A nanobody against bacterial ribonuclease HII

The starting design was a 124-residue nanobody that sat across helices and loops of its target, a bacterial ribonuclease HII. Every structure and every effect on binding described here was inferred by computation, and none was measured.

The target sequence: MTLICGVDEAGRGPLAGPVVAAAVILGKHFPAHLLKDSKKLAPKQRTMLETLIKEQAAGWTVAVVSHQRIDEINILQATMEAMHNAVSQLQKNHPITKALIDGNRSPILSCETETIVKGDDSIPEIMAASILAKVERDRIMVAYDEQWPMYRFAEHKGYPTKAHKEALKQYGPSPIHRLSFRY

The starting nanobody: DVQLVESGGGLVQPGGSLRLSCAASGFTFSDYSMSWFRQAPGKEREFIGAISPSGRFTQYAVSEKGRFTISRDNSKNTLYLQMNSLRPEDTAVYYCAAIYVPDSYRPFIPLQYWGQGTLVTVSS

The predicted pose of the binder on its target:
């Protein structure tokens, strides 16, 4: 008996804020065709897909790993930790037999793993995980924008845009800056 | 009770050096990123530099190119700022700050603490 989850992360590239991973079991009844072309959706439509996934998927989890932890163990290991935590939490209620991991690296898990390069383009479970991780990370960065509006995190989500680099010159690193990252 | 207490400020001549300390208590010092800021009279608080919990990574304001060195000794729960080649425009109250972002989400609210400041005056 196979039970498969899809796993993806958001936030490997930003100079600031956490990396977020999600794990999703869609189930037989999920309308997977609605996940196609999710990259083209406006933020409000993507949030509607988040709601659909959370209401109708057989199971889902999200795990957050802070900028401080990223500095301690690096971004690759922090991403693996986030993915591990997401799957492990989901496993508490679901006998997952296999995890489909976006990309070319996998965390160590207690179930079988398969990495799928660009899996967020082709694998519905990974597409759903991509949406959950992205929307959650964006929500976190918008909250940080409210605390430190001079950095404009709501616009660039911590990525090394012109606006973010200009703020860094003017104000220095934010309290959530990844001090280990070069820019 | 969380406390950050800066010390080592005082009067120094231009071109001189000064080492500031920030003694920490009431929290697990080694779990926190630490920063130095300063505020000159009539000006906004200005970032100087930051150091990761382990001390492995540092970042500095562009304006401080090579004159200031931030360090920490986790065995003594103390943050340091070594300031060299001091100029009159370095005159300010110097503050240390600590911030911790918990690994688990909900709520995702950073913890941030500030010291009371120590005055540095650079004058002939």
């Amino acid at each position: 008996m196979t039970l498969i989850c899809g796993v993806d992360e958001a936030g490997r590239g930003p100079l600031a804020g956490p990396v977020v991973a999600a794990a999703v079991i869609l189930g037989k009844h999920f309308p997977a065709h609605l996940l196609k072309d999710s990259k083209k959706l406006a933020p409000k439509q993507r949030t509607m897909l988040e709601t659909l996934i959370k209401e109708q998927a057989a199971g889902w989890t999200v795990a957050v790993v802070s900028h401080q932890r990223i500095d301690e163990i690096n971004i690759l290991q922090a991403t693996m930790e986030a993915m591990h935590n997401a799957v492990s939490q989901l496993q508490k209620n679901h006998p997952i037999t296999k995890a489909l991991i976006d990309g070319n690296r996998s965390p160590i898990l207690s179930c079988e793993t398969e990495t799928i390069v660009k899996g967020d383009d082709s694998i519905p479970e990974i597409m759903a995980a991509s949406i959950l991780a992205k929307v959650e990370r964006d929500r976190i960065m918008v909250a940080y924008d409210e605390q430190w509006p001079m950095y404009r995190f709501a616009e660039h989500k911590g990525y090394p845009t012109k606006a973010h680099k200009e703020a860094l010159k003017q104000y220095g690193p934010s309290p959530i800056h990844r001090l280990s990252f070069r820019y | 009770d969380v406390q950050l207490v800066e010390s080592g400020g005082g009067l120094v001549q231009p071109g001189g050096s000064l080492r500031l300390s920030c003694a920490a208590s009431g929290f697990t010092f080694s779990d926190y990123s630490m920063s130095w800021f300063r505020q000159a009279p009539g000006k906004e608080r200005e970032f100087i530099g930051a150091i990761s919990p382990s001390g492995r990574f540092t970042q500095y304001a562009v304006s401080e190119k090579g004159r200031f060195t931030i360090s920490r000794d986790n065995s003594k729960n103390t943050l340091y700022l070594q300031m060299n080649s001091l100029r009159p425009e370095d005159t300010a109250v110097y503050y240390c700050a600590a911030i911790y972002v918990p690994d688990s989400y909900r709520p995702f609210i950073p913890l941030q603490y500030w010291g009371q400041g120590t005055l540095v005056t650079v004058s002939s």

Residues are numbered sequentially along each chain, without an antibody numbering scheme. The binder's framework residue Phe47 lay against target Gly172 and Pro173, while Ala50, Phe57 and Gln59 of CDR2 gathered around target Leu179. In CDR3, Ile99 met target Gln68 and Pro175, and Val101 met target His67. Farther along that loop, Tyr105, Phe108 and Pro110 covered a mostly hydrophobic target patch of Val64, Ile140, Tyr144, Gln147 and Trp148. Each mutant was made from, and compared with, the best design so far, the incumbent. All swaps were in the binder.

The first mutant carried Ser52→Tyr in CDR2, and computed binding went down. The serine had only grazed target Leu179, and with tyrosine the binder could not be placed reliably. There may have been too little room for a ring.

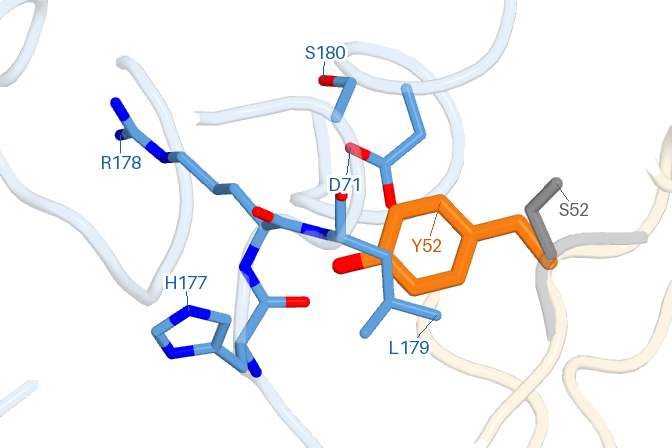
Ser52→Tyr laid onto the earlier pose near target Asp71 and Leu179, with the old side chain gray, the new one orange and target residues blue. Each close-up shows one of several predicted models, with close polar atoms joined by dashes; the text counts only contacts that most of the models share.

In CDR3, Val101→Tyr was predicted to be advantageous, and this mutant became the incumbent. Valine had touched only target His67, whereas tyrosine lay against both Ser66 and His67. Binder Tyr32 and Ser33 also gained contact with target Gln68, although binder Phe108 and Pro110 lost some packing. The larger ring probably covered the start of this target helix more fully.

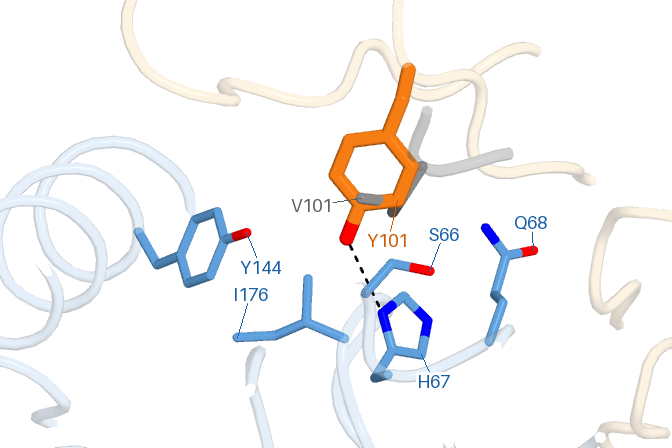
Val101→Tyr beside target Ser66, His67 and Gln68.

With Pro110→Glu, also in CDR3, computed binding went down sharply. Proline had rested against target Tyr144 and Trp148, with its backbone hydrogen-bonded to target Gln147. The mutant had no dependable pose. A flexible, charged side chain was presumably a poor substitute for a rigid, nonpolar ring among aromatic neighbors.

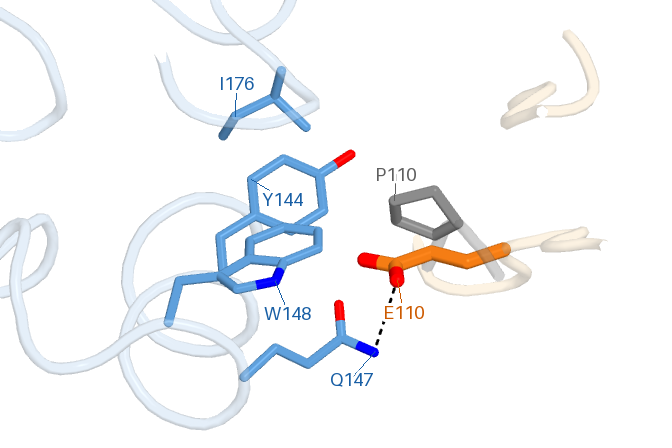
Pro110→Glu with target Tyr144, Gln147 and Trp148.

The CDR2 swap Gln59→Thr was computed to be unfavorable. Glutamine had packed against target Pro173 and Leu179 and hydrogen-bonded to the backbone of Leu179 and Phe181. Threonine, apparently too short to make those bonds, merely brushed target Pro173 and Tyr183. The binder shifted, gaining some contacts but losing those between CDR1 and target Gln68.

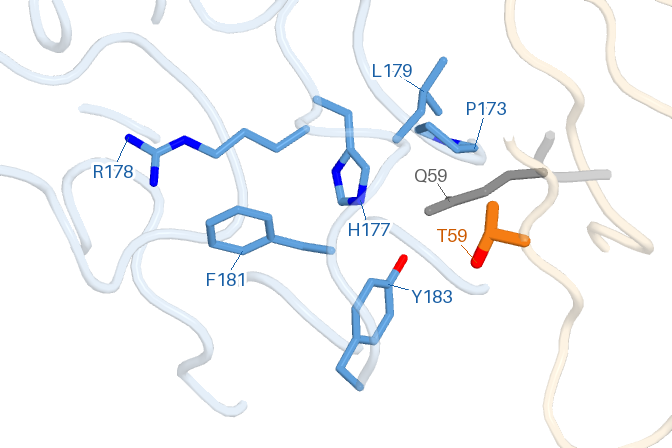
Gln59→Thr near target Pro173, Leu179, Phe181 and Tyr183.

Two positions away, Phe57→Met was expected to hurt badly. The phenyl ring had covered target Leu179 and Ser180, and no trustworthy pose emerged without it. Since methionine is hydrophobic too, the result suggested that the flat, rigid shape of the ring mattered.

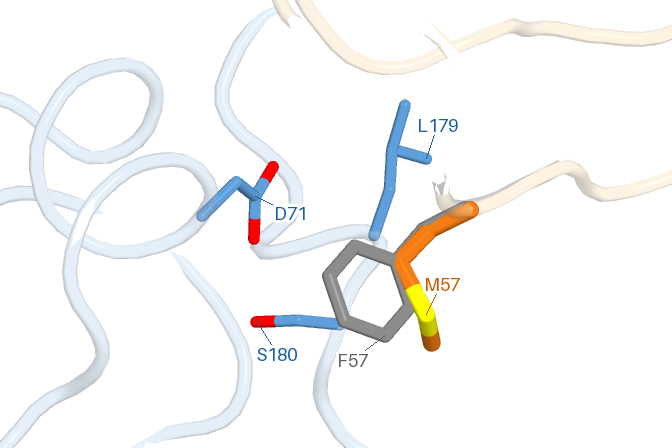
Phe57→Met laid onto the earlier pose, with target Asp71, Leu179 and Ser180.

The next mutant paired Ser52→Asp in CDR2 with Tyr101→His in CDR3, and computed binding went down. Aspartate packed against target Leu179, which serine had only skimmed. Histidine hydrogen-bonded to target His67 and reached Pro175, but gave up Ser66. The binder moved, and CDR1 again came away from target Gln68. Neither swap was tried alone, so the cost could not be divided between them.

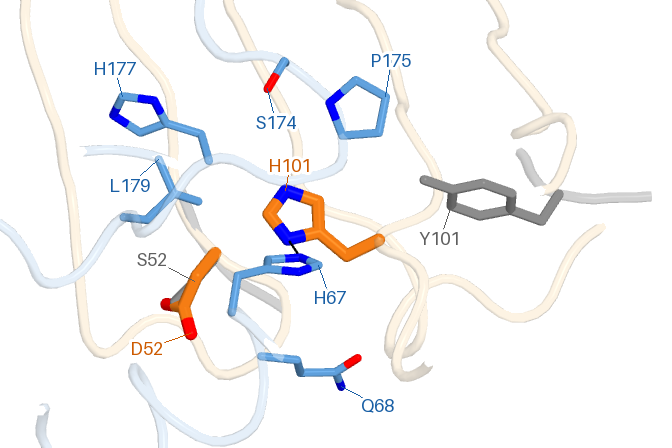
Tyr101→His and Ser52→Asp near target His67, Pro175 and Leu179, with the old binder laid onto the new pose.

Another pair, Gln59→Tyr in CDR2 and Ile99→Leu in CDR3, was predicted to be severely damaging. In the incumbent, the glutamine had bonded to the target backbone and the isoleucine had touched target Trp148 and Pro175. The mutant's placement was too uncertain to show what replaced these contacts. Losing the glutamine's amide was a plausible cause, but this mutant could not separate the two swaps.

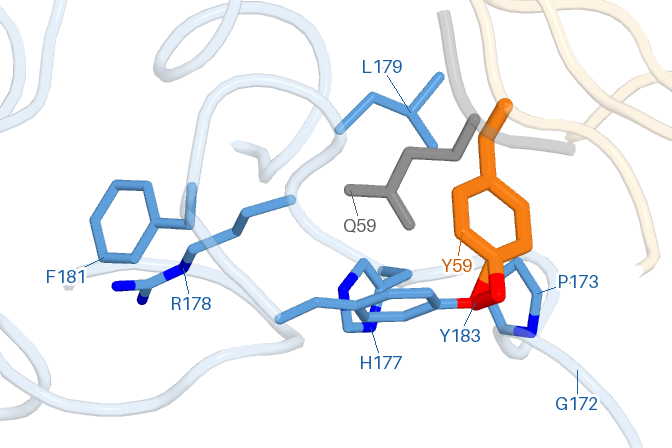
Gln59→Tyr among target Pro173, His177, Leu179 and Phe181.

In CDR1, Ser33→Gln made computed binding go up, and it joined Tyr101 in the incumbent. Serine had contacted only target Gln68. Glutamine kept that packing, reached target Leu179, and hydrogen-bonded to target His67 and the backbone of Pro175. Binder Gln59 also gained a bond to target His177. The longer polar side chain seemed to bridge the target's helix and its neighboring loop.

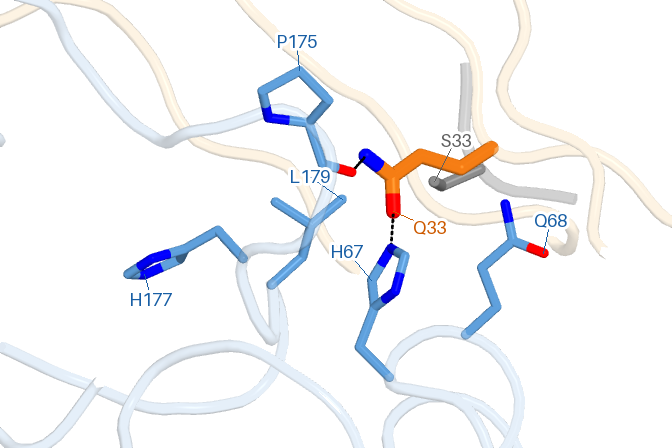
Ser33→Gln with target His67, Gln68, Pro175 and Leu179.

On that background, the reversal Tyr101→Val was computed to be unfavorable. The tyrosine had by now formed hydrogen bonds to target His67 and Tyr144, besides packing on Ser66 and His67. Valine touched target His67 and Ile176 but had no side-chain group to bond with, and binder Gln33 lost contacts with target Gln68 and Pro175. Both the reach and the polarity of tyrosine appeared useful, and it stayed.

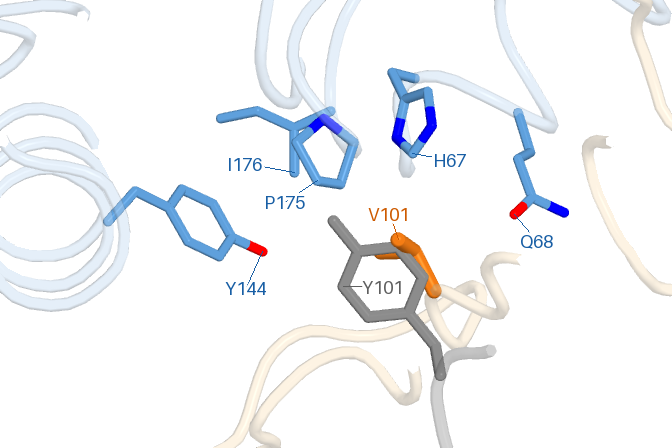
Tyr101→Val near target His67, Tyr144 and Ile176, with the old binder laid onto the new pose.

The CDR3 swap Asp103→Pro was predicted to be tolerated, with no clear change either way. Although the aspartate had been near the like charge of target Glu81 in the starting design, it had no stable target contact in the incumbent. Proline made none either, and the incumbent stood.

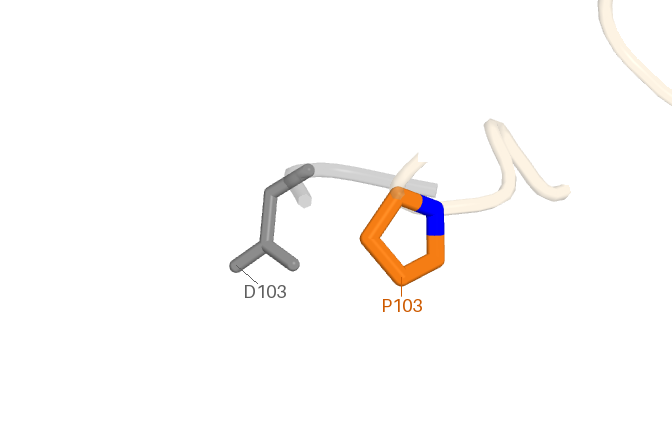
Asp103→Pro, with no target residue close enough to be drawn.

For Phe108→Ser, farther along CDR3, computed binding went down steeply. Phenylalanine had lain on target Val64 and Ile140, with its backbone hydrogen-bonded to target Tyr144. Serine made only glancing contact with Tyr144. Binder Pro107 picked up target Ile140, but that apparently could not replace a large hydrophobic ring.

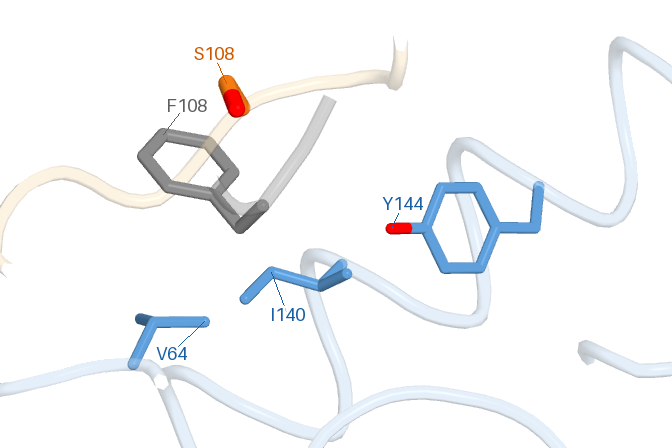
Phe108→Ser facing target Val64, Ile140 and Tyr144.

Combining Tyr101→Val with Gln112→Glu, both in CDR3, was expected to hurt. Valine kept only the packing on target His67, while glutamate left the glutamine's partner, target Pro175, and lay at the fringe of Gln147 and Trp148. Binder Gln33 and Phe108 lost some packing as well. The valine swap had been unfavorable alone, so it may have been enough to explain the decline.

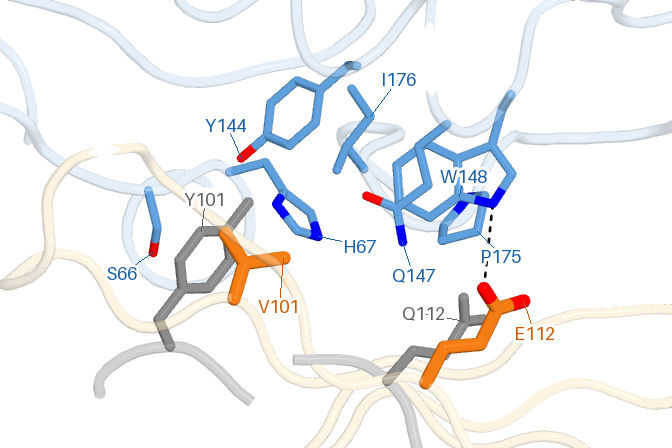
Tyr101→Val and Gln112→Glu with target His67, Gln147, Trp148 and Pro175.

By itself, Gln112→Glu left computed binding about the same. Packing on target Pro175 gave way to a hydrogen bond with target Trp148. Binder Ser104 and Tyr105 gained target contacts while binder Gln33 lost several, so the changes may have cancelled. The swap was not kept, and its neutrality pointed again to valine in the preceding pair.

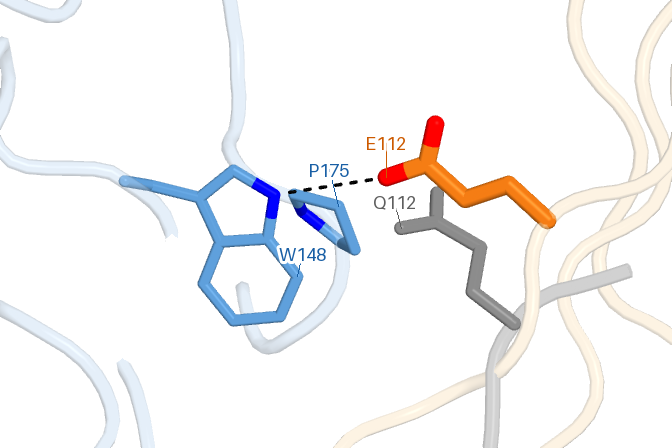
Gln112→Glu beside target Trp148 and Pro175.

A mutant with Ile99→Leu and Asp103→Pro in CDR3 was computed to be favorable, and both swaps entered the incumbent. Leucine retained the isoleucine's contact with target Pro175 and added Gln68, while position 103 still had no lasting partner. Because the proline alone had been neutral on the same background, leucine was the likelier contributor, perhaps because branching farther from the backbone fitted better. That also cast suspicion on Gln59→Tyr in the earlier leucine-containing pair.

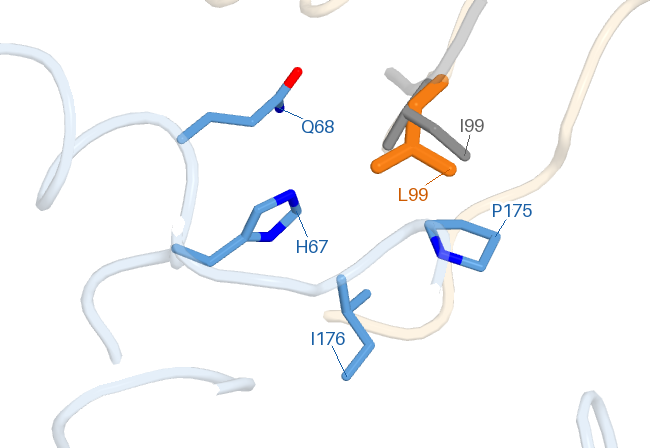
Ile99→Leu among target His67, Gln68, Pro175 and Ile176.

Next, Ser54→Asp in CDR2 together with Phe108→Ile in CDR3 was predicted to be highly damaging. Serine had hydrogen-bonded to target Glu72 through both backbone and side chain. Aspartate held no contact, possibly because the two acids repelled each other. Isoleucine lost the packing on target Val64 and the backbone bond to target Tyr144, which it scarcely reached. Despite new bonds from binder Arg56 and Tyr101, either loss could have driven the result.

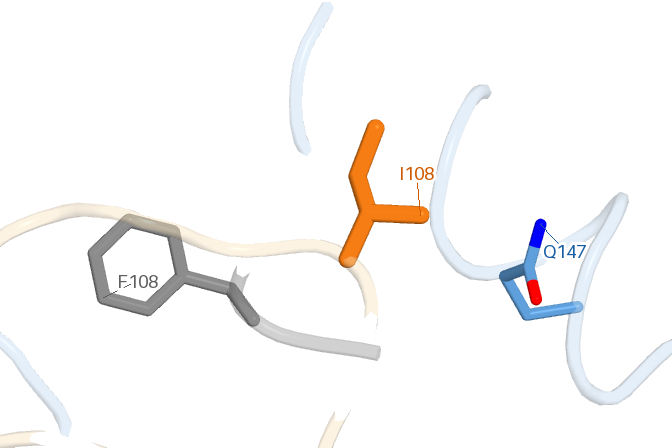
Phe108→Ile near target Gln147, with the old binder laid onto the new pose.

With Ile51→Asn in CDR2, computed binding went down. Both residues made only marginal contact with target Leu179, so the contacts did not explain the outcome. This position usually faces a nanobody's core, where a polar side chain might unsettle the loop.

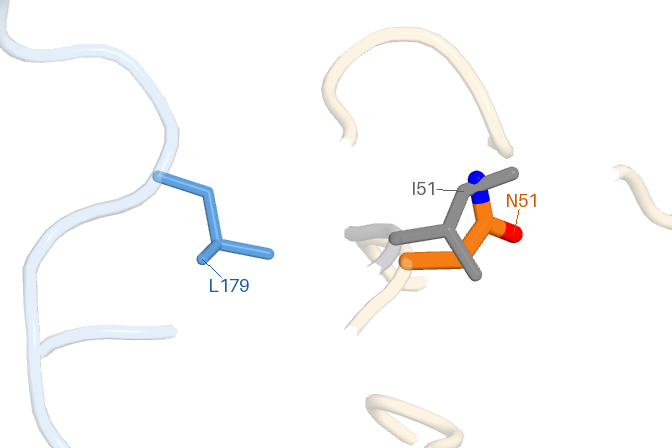
Ile51→Asn near target Leu179.

The single CDR3 swap Phe108→Thr was computed to be strongly unfavorable. Threonine lost the contact with target Val64, and the backbone bond to target Tyr144 dwindled to a faint touch. Serine, threonine and, in a pair, hydrophobic isoleucine had all accompanied large losses, which suggested a need for the size and reach of the aromatic ring.

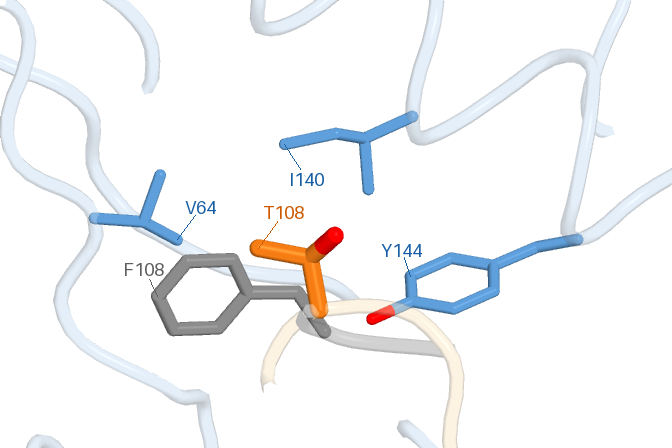
Phe108→Thr with target Val64, Ile140 and Tyr144.

Back in CDR1, Gln33→Tyr was expected to hurt greatly. Tyrosine packed against target His67, Gln68 and Leu179 and hydrogen-bonded to Asp71, but the glutamine's bonds to target His67, Gln68 and the Pro175 backbone were gone. The binder shifted, and its Pro53, Gln59 and Tyr101 each lost a contact. The ring probably found room only by disturbing the wider interface.

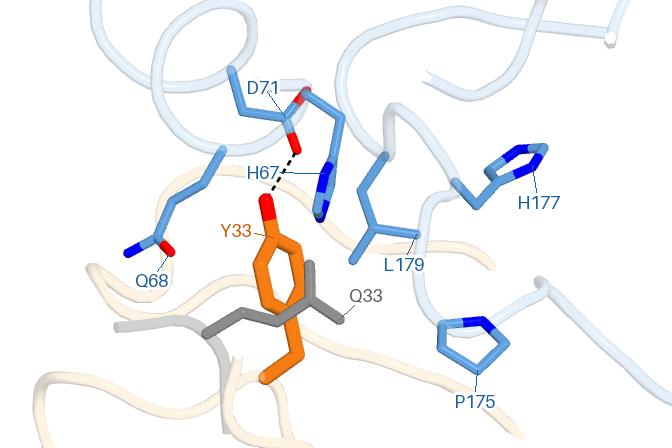
Gln33→Tyr among target His67, Gln68, Asp71, Pro175 and Leu179.

The best design overall therefore carried Ser33→Gln, Ile99→Leu, Val101→Tyr and Asp103→Pro. Its predicted binding was far better than that of the starting design, and its interface was modelled with confidence.

Its sequence: DVQLVESGGGLVQPGGSLRLSCAASGFTFSDYQMSWFRQAPGKEREFIGAISPSGRFTQYAVSEKGRFTISRDNSKNTLYLQMNSLRPEDTAVYYCAALYYPPSYRPFIPLQYWGQGTLVTVSS

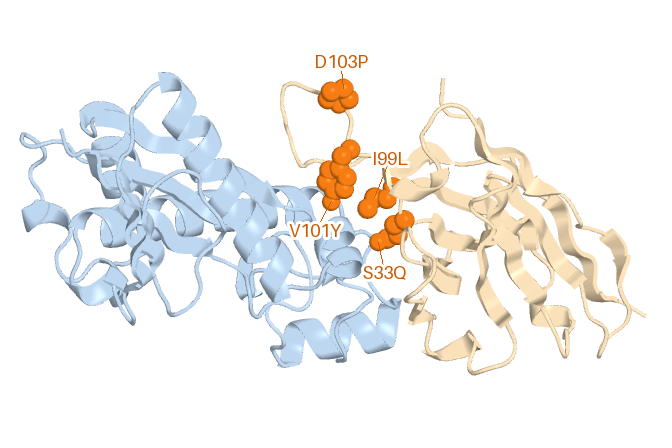
The whole final complex, with the target pale blue, the binder pale orange and the side chains that differ from the start as orange spheres.

Taken together, the predictions favored a binder that held three neighboring parts of this target. Along the target loop from Gly172 to Tyr183, they favored an aromatic ring at binder position 57 and a glutamine at 59 that could reach the target backbone. Binder Phe47 and Ala50 packed alongside but were never varied. Around target His67 and Gln68, the preference was for a glutamine at binder position 33 to bridge helix and loop, a tyrosine at 101 to pack and hydrogen-bond, and probably a leucine at 99. On the hydrophobic patch around target Val64, Tyr144 and Trp148, it was for the large ring of binder Phe108 and the rigid, nonpolar Pro110.

Binder positions 103 and 112 accepted the swaps tried there. Elsewhere, the predictions argued against bulky rings at 33 and 52, smaller side chains at 59, 101 and 108, a flexible replacement at 57, a polar one at 51 and an acid at 110. More tentatively, they also favored a neutral hydrogen-bonding residue over an acid at binder position 54, opposite target Glu72.